Engineer: The target is a probable chorismate pyruvate-lyase from Alteromonadales: MAQTAHLNPKLHEWLFDKSSLTARLSEDTTRFQVQVLREGIAKLAPHEQSFFATDTNMHSREVILICDGVPQVYARTLIPEETLAYADHQLAKLGATSLGAVLFQSPEMTRSDIEATYFNPDSALHTLSQQLGQPTQKRLWARRSIFKLATHPLMVAEYFLPAATAYK

The starting binder is this nanobody: EVQLVESGGGLVQTGDSLRLSCAASGSDISEDLVAWFRQAPGKQRELVARVFGNGSAGYADFAKVRFTISRDTAKQTVYLQMSSLRPEDTAVYYCAVLRDLEAYWGQGTQVTVSS

The two are predicted to dock like this:
């Protein structure tokens, strides 16, 4: 995709950083907070069905990552029920406190190439940004990866809100 | 698919109070972010208030003192209590739910405040 070749170098670096975004944000933050917007059973969109087995129960978790009172990232995770069960077992075995820790500590983890995309004004992401006190008419960027913990897939999508460091 | 219906709008006088309701059907919105927006003629739609599933609320500056957002999960309804209404509050008021990065809007309810 030639469109990403013309991005501001800082934005490009943030979009394609393969490390944990949560860990990266928290390193320079005095007060790091996670605000859960929604967590529960979800259904796959048609285009998502090619990544996961049909008829599996899906769990979604939607959160806002807040750095020193400033929302920076909206994150959406789609997890099949079987993947969640396996991840819970790994949390206990590894002594980890979060799914992010399991993913980045496990030798069984693999990750697809990061896919980047953008949203023009009037998108649902802009509506969310306005709800969080960050209205904008500028394009907003996001990234998506398919992770596999052993053979168990999940999807993580991370959306950079207008106040995110990636845009500064 | 969630469906939202606003009600409670009408013609009132400066200084009056009014309570708007946003009733949800088709799915449970108890854990969703729900927001009220308004749009006056010739202006852009603007945030009035929002409430997270955990009950935490936020307000636009013009609404902080005069408006209160609340949720009744048993009735699947979100309310906007408006007090000390002014002519500049005249607008169509919309509620919205954001879920899985998709926005669901109601049809709107008209509030008109006369002097």
């Amino acid at each position: 995709m030639a469109q990403t070749a013309h991005l501001n170098p800082k934005l490009h670096e943030w979009l394609f950083d393969k490390s944990s975004l949560t860990a990266r944000l928290s390193e320079d933050t005095t007060r790091f907070q996670v605000q859960v917007l929604r967590e529960g059973i979800a259904k796959l969109a048609p285009h998502e069905q090619s990544f996961f087995a049909t008829d599996t129960n899906m769990h979604s978790r939607e959160v806002i990552l807040i750095c020193d009172g400033v929302p920076q990232v909206y994150a959406r995770t789609l997890i099949p029920e079987e993947t969640l069960a396996y991840a819970d077992h790994q949390l206990a075995k590894l002594g980890a406190t979060s799914l992010g820790a399991v993913l980045f500590q496990s030798p069984e983890m693999t990750r697809s190439d990061i896919e980047a995309t953008y949203f023009n004004p009037d998108s649902a992401l802009h509506t969310l940004s306005q709800q969080l006190g960050q209205p904008t008419q500028k394009r907003l960027w996001a990234r998506r990866s398919i992770f596999k913990l052993a053979t168990h897939p999940l999807m993580v999508a991370e959306y950079f809100l207008p106040a995110a460091t990636a845009y500064k | 698919e969630v469906q939202l219906v606003e009600s409670g709008g009408g013609l009132v006088q400066t200084g009056d109070s009014l309570r708007l309701s946003c009733a949800a059907s088709g799915s449970d919105i108890s854990e969703d972010l729900v927001a009220w927006f308004r749009q006056a003629p010739g202006k852009q739609r603007e945030l009035v208030a929002r409430v997270f599933g955990n009950g935490s609320a936020g307000y636009a500056d013009f609404a902080k003192v005069r408006f209160t957002i609340s949720r009744d999960t048993a009735k699947q309804t979100v309310y906007l209590q408006m007090s000390s209404l002014r002519p500049e509050d005249t607008a169509v008021y919309y509620c919205a739910v954001l879920r899985d990065l998709e926005a669901y809007w109601g049809q709107g309810t008209q509030v008109t405040v006369s002097s």

How does it sit on the target?

Analyst: It has no reliable placement. All the structures here are models, so every effect on binding is a prediction, not a measurement. Residues are numbered sequentially along each chain, rather than by an antibody scheme.

Engineer: What does Ala96Leu do, in the binder's CDR3 loop?

Analyst: Predicted binding is much stronger, and this design becomes the parent, the one that new changes are made on. The nanobody now has a defined position, with Leu96 just grazing Thr127 and Gln131 on a target helix. Leucine offers more nonpolar surface than alanine, but such light contact doesn't explain so large a gain.

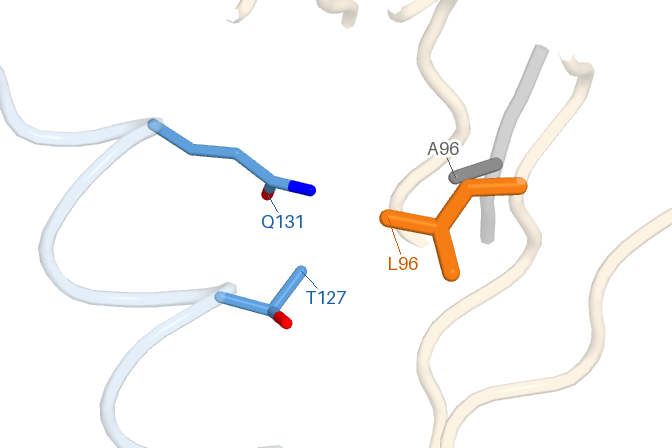
Ala96Leu beside target Thr127 and Gln131, with the old side chain gray, the new one orange and target residues blue. The close-ups each come from a single predicted structure, whose polar contacts are dashed; a bond that most other predictions lack is treated as absent in the text.

Engineer: And Asp100Glu, farther along CDR3?

Analyst: It is predicted to be neutral, so the parent keeps Asp100. Either acid forms salt bridges with target Arg38 and Arg76, a hydrogen bond to Ser60 and a backbone hydrogen bond to Glu62, whose negative charge lies close by. The site seems to have room for glutamate's extra methylene.

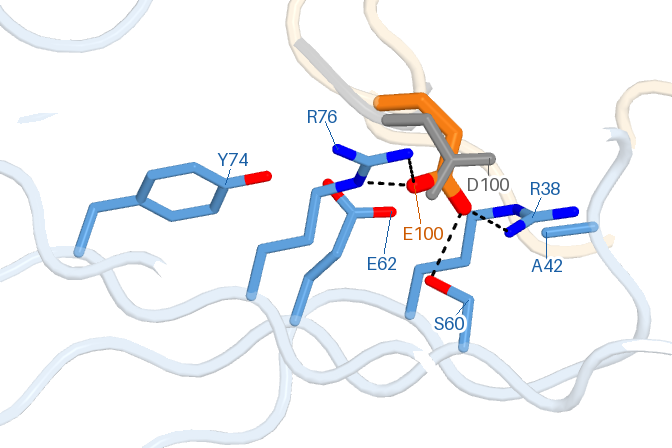
Asp100Glu among target Arg38, Ser60, Glu62 and Arg76.

Engineer: How about Leu98Ile + Asp100Leu, both in CDR3?

Analyst: That design ranks far lower and has no dependable placement. In the parent, Leu98 rests against target Leu128. Isoleucine branches nearer the backbone and may fit differently, while leucine at 100 cannot pair with the target's arginines. Either change could be responsible.

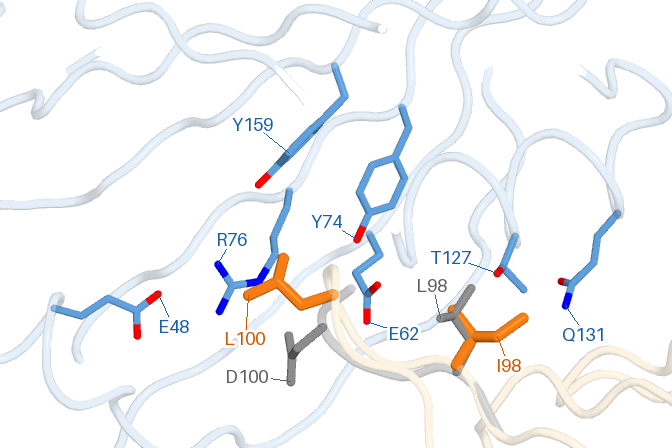
Leu98Ile + Asp100Leu overlaid on the parent's pose, with target Glu62, Tyr74, Arg76 and Thr127.

Engineer: What happens with Asp32Ser in CDR1?

Analyst: It is predicted to weaken binding sharply. The binder's Asp32 makes a salt bridge with target Arg38, and with serine the nanobody's position becomes uncertain. Serine is still polar but is shorter and uncharged, which suggests that the charge pairing matters.

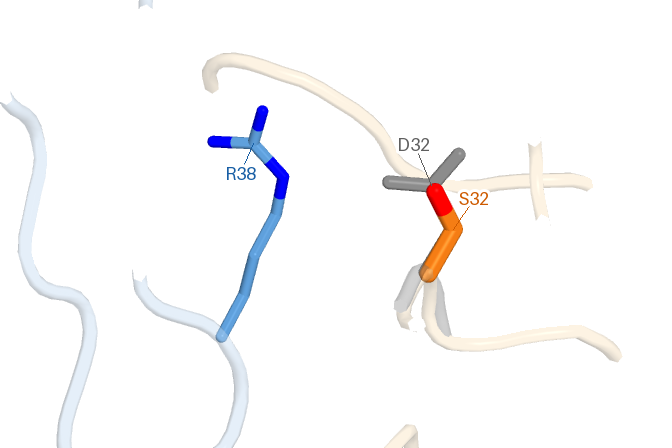
Asp32Ser superimposed on the parent's pose beside target Arg38.

Engineer: Take Asp100Ser + Leu101Tyr in CDR3.

Analyst: Together they are predicted to be strongly deleterious, and no clear binding mode emerges. The parent's Leu101 nestles among target Tyr74, Phe119, Ala124, Leu125 and Tyr159. Tyrosine may be too bulky for that hydrophobic patch, but the salt bridges from Asp100 are removed at the same time.

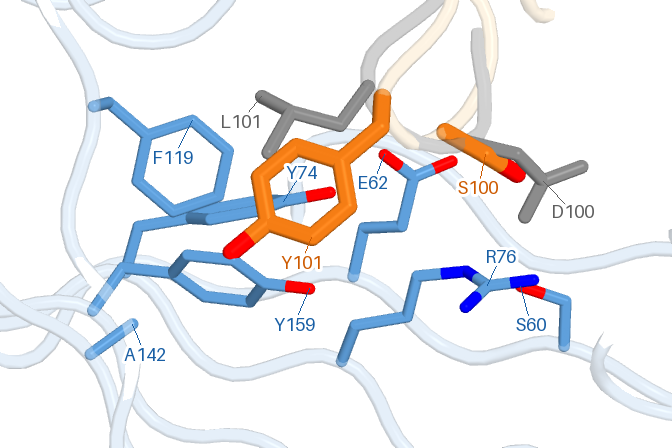
Asp100Ser + Leu101Tyr placed on the parent's pose, with target Tyr74, Arg76, Phe119 and Tyr159.

Engineer: And Asp100Val + Leu101Ile at the same positions?

Analyst: Predicted binding is far weaker, with no trustworthy arrangement of the complex. Isoleucine keeps position 101 hydrophobic but alters its shape, and valine removes the charge at 100. Adjacent beta-branched residues might also constrain the loop, though their effects can't be separated.

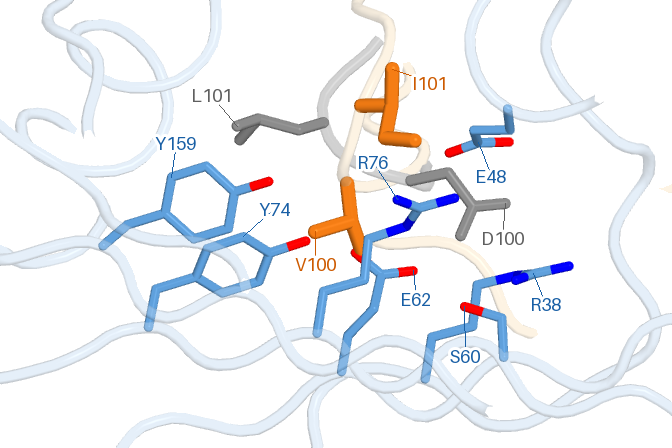
Asp100Val + Leu101Ile mapped onto the parent's pose, near target Arg38, Tyr74, Arg76 and Tyr159.

Engineer: What about swapping acids for amides, with Asp32Asn + Asp100Asn?

Analyst: This is predicted to destabilize the complex greatly, leaving its geometry unresolved. Asparagine is close to aspartate in size and can hydrogen-bond, but it cannot form the salt bridges to target Arg38 and Arg76. That points to charge, at one or both positions, being important in this parent.

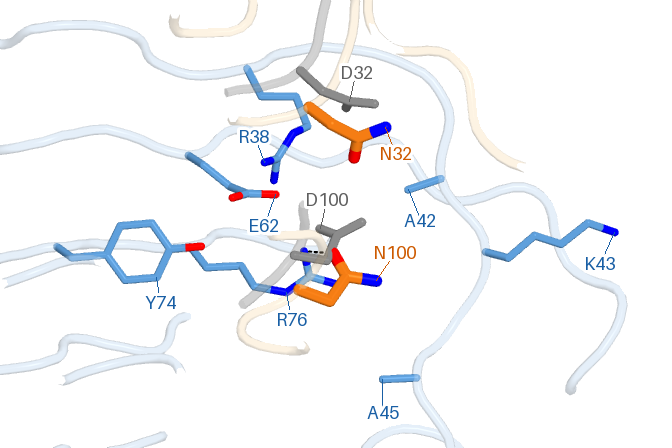
Asp32Asn + Asp100Asn with target Arg38, Lys43, Glu62 and Arg76.

Engineer: How does Ala103Ser in CDR3 fare?

Analyst: It ranks far below the parent and cannot be placed reliably. The binder's Ala103 only brushes target Ala124, so the contacts don't account for the size of the drop. A hydroxyl may be unwelcome beside that nonpolar side chain.

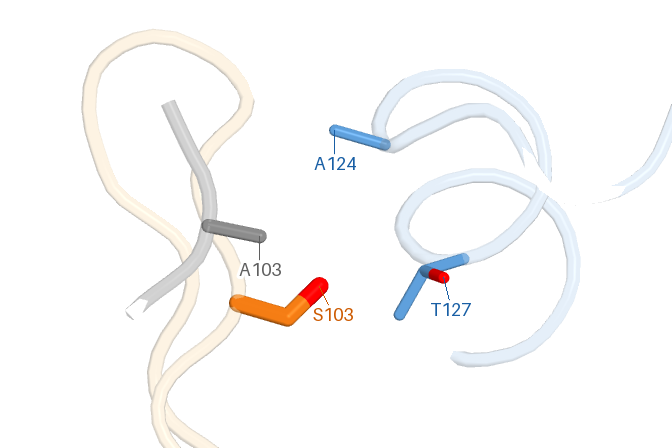
Ala103Ser next to target Ala124 and Thr127.

Engineer: What does Asp100Gly do?

Analyst: It is predicted to weaken binding greatly, and the binding mode is no longer clear. Glycine gives up the side chain that reaches target Arg38, Ser60 and Arg76. It also allows more backbone freedom, which could loosen CDR3.

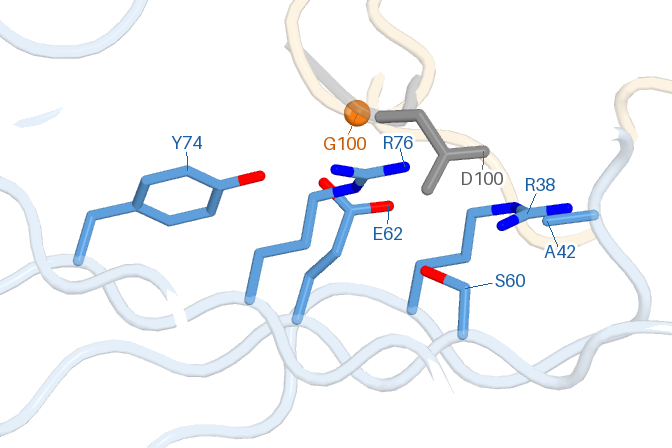
Asp100Gly overlaid on the parent's pose, with target Arg38, Ser60, Glu62 and Arg76.

Engineer: Consider Phe52Leu + Leu98Val, in CDR2 and CDR3.

Analyst: The pair is predicted to be highly deleterious, with no convincing placement. The parent's Phe52 lies against Gln35 and Leu37 on a target strand, and its Leu98 meets target Leu128. Both replacements are smaller, so lost packing is plausible at either site.

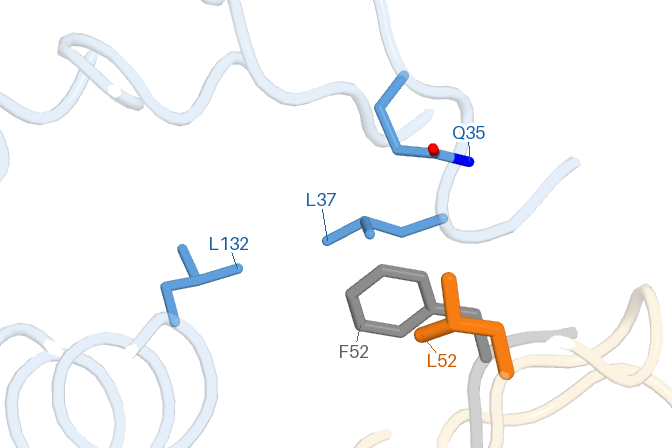
Phe52Leu superimposed on the parent's pose, beside target Gln35, Leu37 and Leu132.

Engineer: And Leu96Ala + Asp100Glu?

Analyst: Predicted binding is much weaker. This is the starting sequence with glutamate at 100, and like the start it has no settled position. Since Asp100Glu alone is neutral, losing Leu96 is the likelier cause, despite its faint contact with target Thr127 and Gln131. The parent still carries only Ala96Leu.

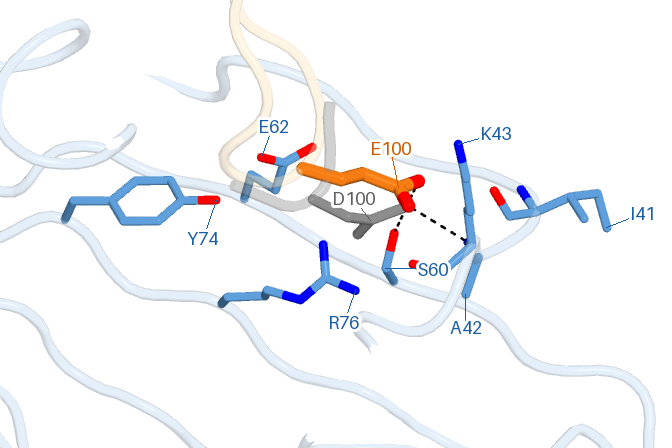
Asp100Glu with target Lys43, Ser60, Glu62 and Arg76.

Engineer: What comes of Leu98Phe?

Analyst: It is predicted to strengthen binding greatly, and this design becomes the parent. Where leucine meets only target Leu128, the phenylalanine ring also reaches Tyr74 and Ala124, probably filling the hydrophobic space between helix and strand more completely. The binder's Ala35 now packs against target Gln131, and its Leu96 settles against target Thr127 and Gln131.

Some polar contacts go. Binder Gly53 loses its backbone hydrogen bond with target Leu37, and binder Asp100 loses its links to target Arg38 and Ser60. The added packing appears to outweigh them.

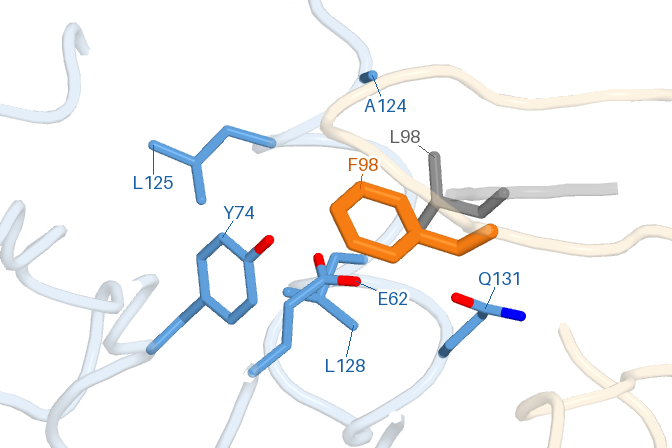
Leu98Phe among target Tyr74, Ala124, Leu125 and Leu128.

Engineer: On that parent, what about Leu96Ala + Asp100Thr?

Analyst: The pair is predicted to be beneficial, and both changes carry forward. In the parent, Asp100 contacts target Lys43 and forms a salt bridge with Arg76, but sits near the like charge of Glu62. Thr100 instead hydrogen-bonds to that glutamate and packs against it and Arg76, plausibly relieving repulsion. Ala96 trades leucine's packing for a backbone hydrogen bond to target Gln131.

Elsewhere, binder Ala103 gains packing with target Ala124, and binder Trp105 gains a hydrogen bond to target Thr127. The binder's Leu101 parts from target Arg76, and its Glu102 loses a salt bridge to target Lys43. Neither change can take the credit alone, but with Phe98 present, Leu96 and Asp100 appear to be replaceable together.

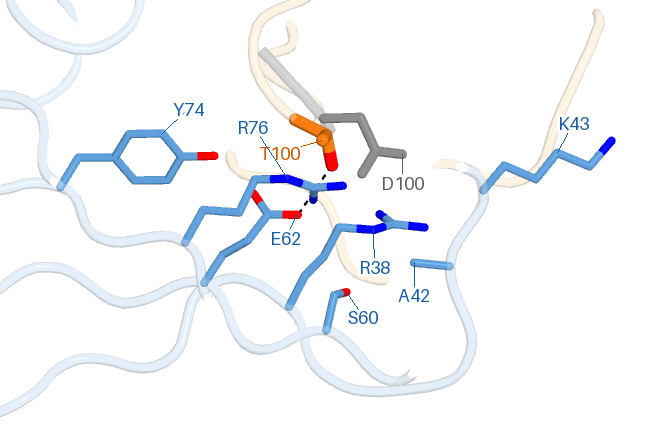
Asp100Thr with target Arg38, Lys43, Glu62 and Arg76.

Engineer: How does Ala96Tyr + Leu101Asn compare?

Analyst: It ranks far lower, though it still has a defined position. Tyr96 packs against target Thr127 and hydrogen-bonds to it, replacing alanine's backbone bond to Gln131. Asn101 keeps leucine's contacts with target Tyr74 and Tyr159, adding hydrogen bonds to Tyr74 and the Leu125 backbone. Other hydrogen bonds rearrange, and binder Ala35 and Arg50 lose their packing against target Gln131 and Leu132. Burying an amide in a hydrophobic patch may cost more than the new bonds repay, or tyrosine may crowd the helix.

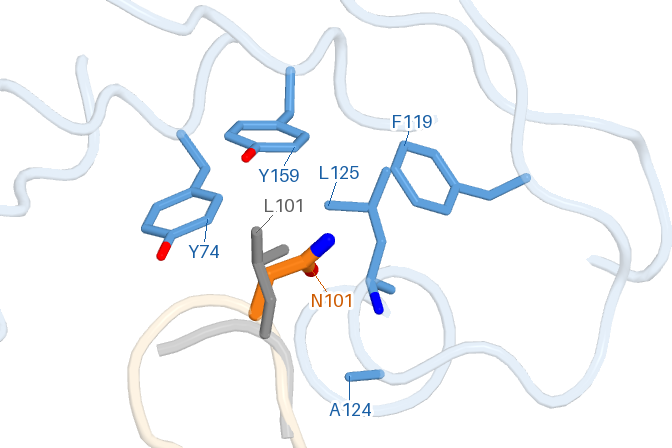
Leu101Asn among target Tyr74, Phe119, Leu125 and Tyr159.

Engineer: What is the effect of Phe52Thr?

Analyst: It is predicted to destabilize the complex severely, leaving the nanobody's position in doubt. In this parent, Phe52 spans target Gln35, Leu37 and Leu132. A small polar threonine probably cannot cover that surface, and this single change shows that the position matters in its own right.

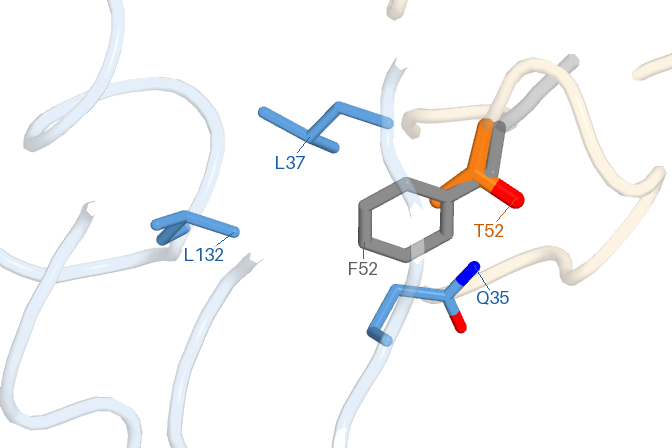
Phe52Thr placed on the parent's pose, with target Gln35, Leu37 and Leu132.

Engineer: And Arg50Lys + Phe98Glu, in CDR2 and CDR3?

Analyst: Predicted binding is far weaker, without a credible binding mode. The binder's Arg50 hydrogen-bonds to the backbone of target Gln131 and leans on Leu132, which the shorter lysine may not reproduce. Glutamate puts a charge where Phe98 contacts target Leu37, Tyr74, Ala124 and Leu128. That looks costly, although this design doesn't isolate it.

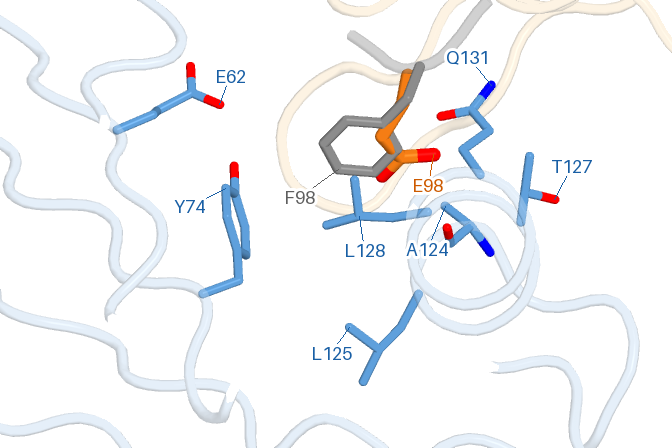
Phe98Glu with target Glu62, Tyr74, Ala124 and Leu128.

Engineer: What about Thr100Ser?

Analyst: It is predicted to be neutral, so Thr100 stays. Serine keeps the hydrogen bond to target Glu62 but loses the packing against Glu62 and Arg76. The hydroxyl therefore seems more useful here than threonine's methyl group.

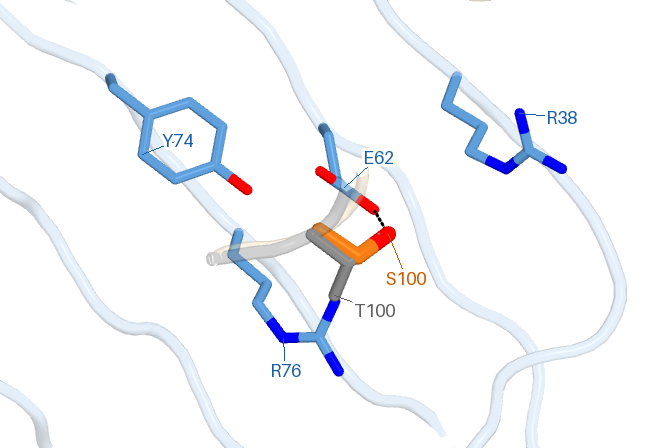
Thr100Ser beside target Arg38, Glu62, Tyr74 and Arg76.

Engineer: Which design is best overall?

Analyst: It is the start with Leu98Phe + Asp100Thr, position 96 having returned to alanine. It ranks far higher than the start and has a confidently modeled interface. Its sequence is: EVQLVESGGGLVQTGDSLRLSCAASGSDISEDLVAWFRQAPGKQRELVARVFGNGSAGYADFAKVRFTISRDTAKQTVYLQMSSLRPEDTAVYYCAVFRTLEAYWGQGTQVTVSS

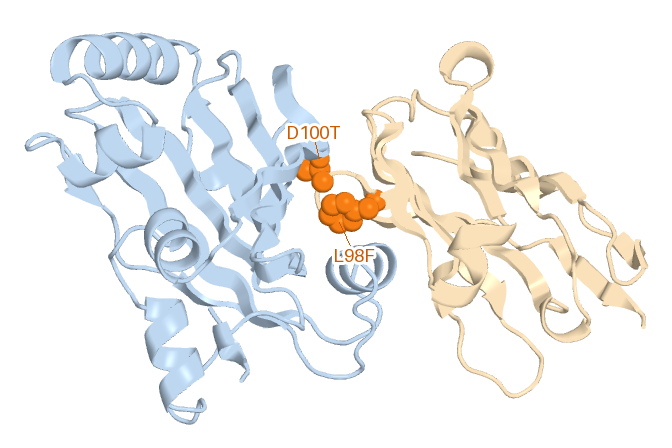
The whole final complex, with the target pale blue, the binder pale orange and the side chains changed by Leu98Phe + Asp100Thr as orange spheres.

Engineer: So what does this target want from a binder?

Analyst: The predictions favor hydrophobic coverage of the target helix around Leu128 and the neighboring strands. The clearest cases are phenylalanines at binder positions 98 and 52. Leucine at 101, against target Tyr74 and Tyr159, also looks worth keeping, though its replacements all come paired with other changes.

Around that core, they favor an acid at binder position 32 facing target Arg38, and alanine at 103. Position 100 depends on context: either acid serves in the earlier parent, while a small hydroxyl side chain facing target Glu62 suits the design with Phe98 and Ala96. Binder Leu33, Ala35, Arg50 and Ala96 line the target helix, as do framework Phe37, Arg45, Leu47 and Trp105, though most of these are untested.

The changes to avoid are those that neutralize Asp32, shrink Phe52, make Ala103 polar or put glycine at 100. Less certainly, the predictions also disfavor aliphatic side chains at 100 and polar or charged ones at 98 and 101, even where they add hydrogen bonds.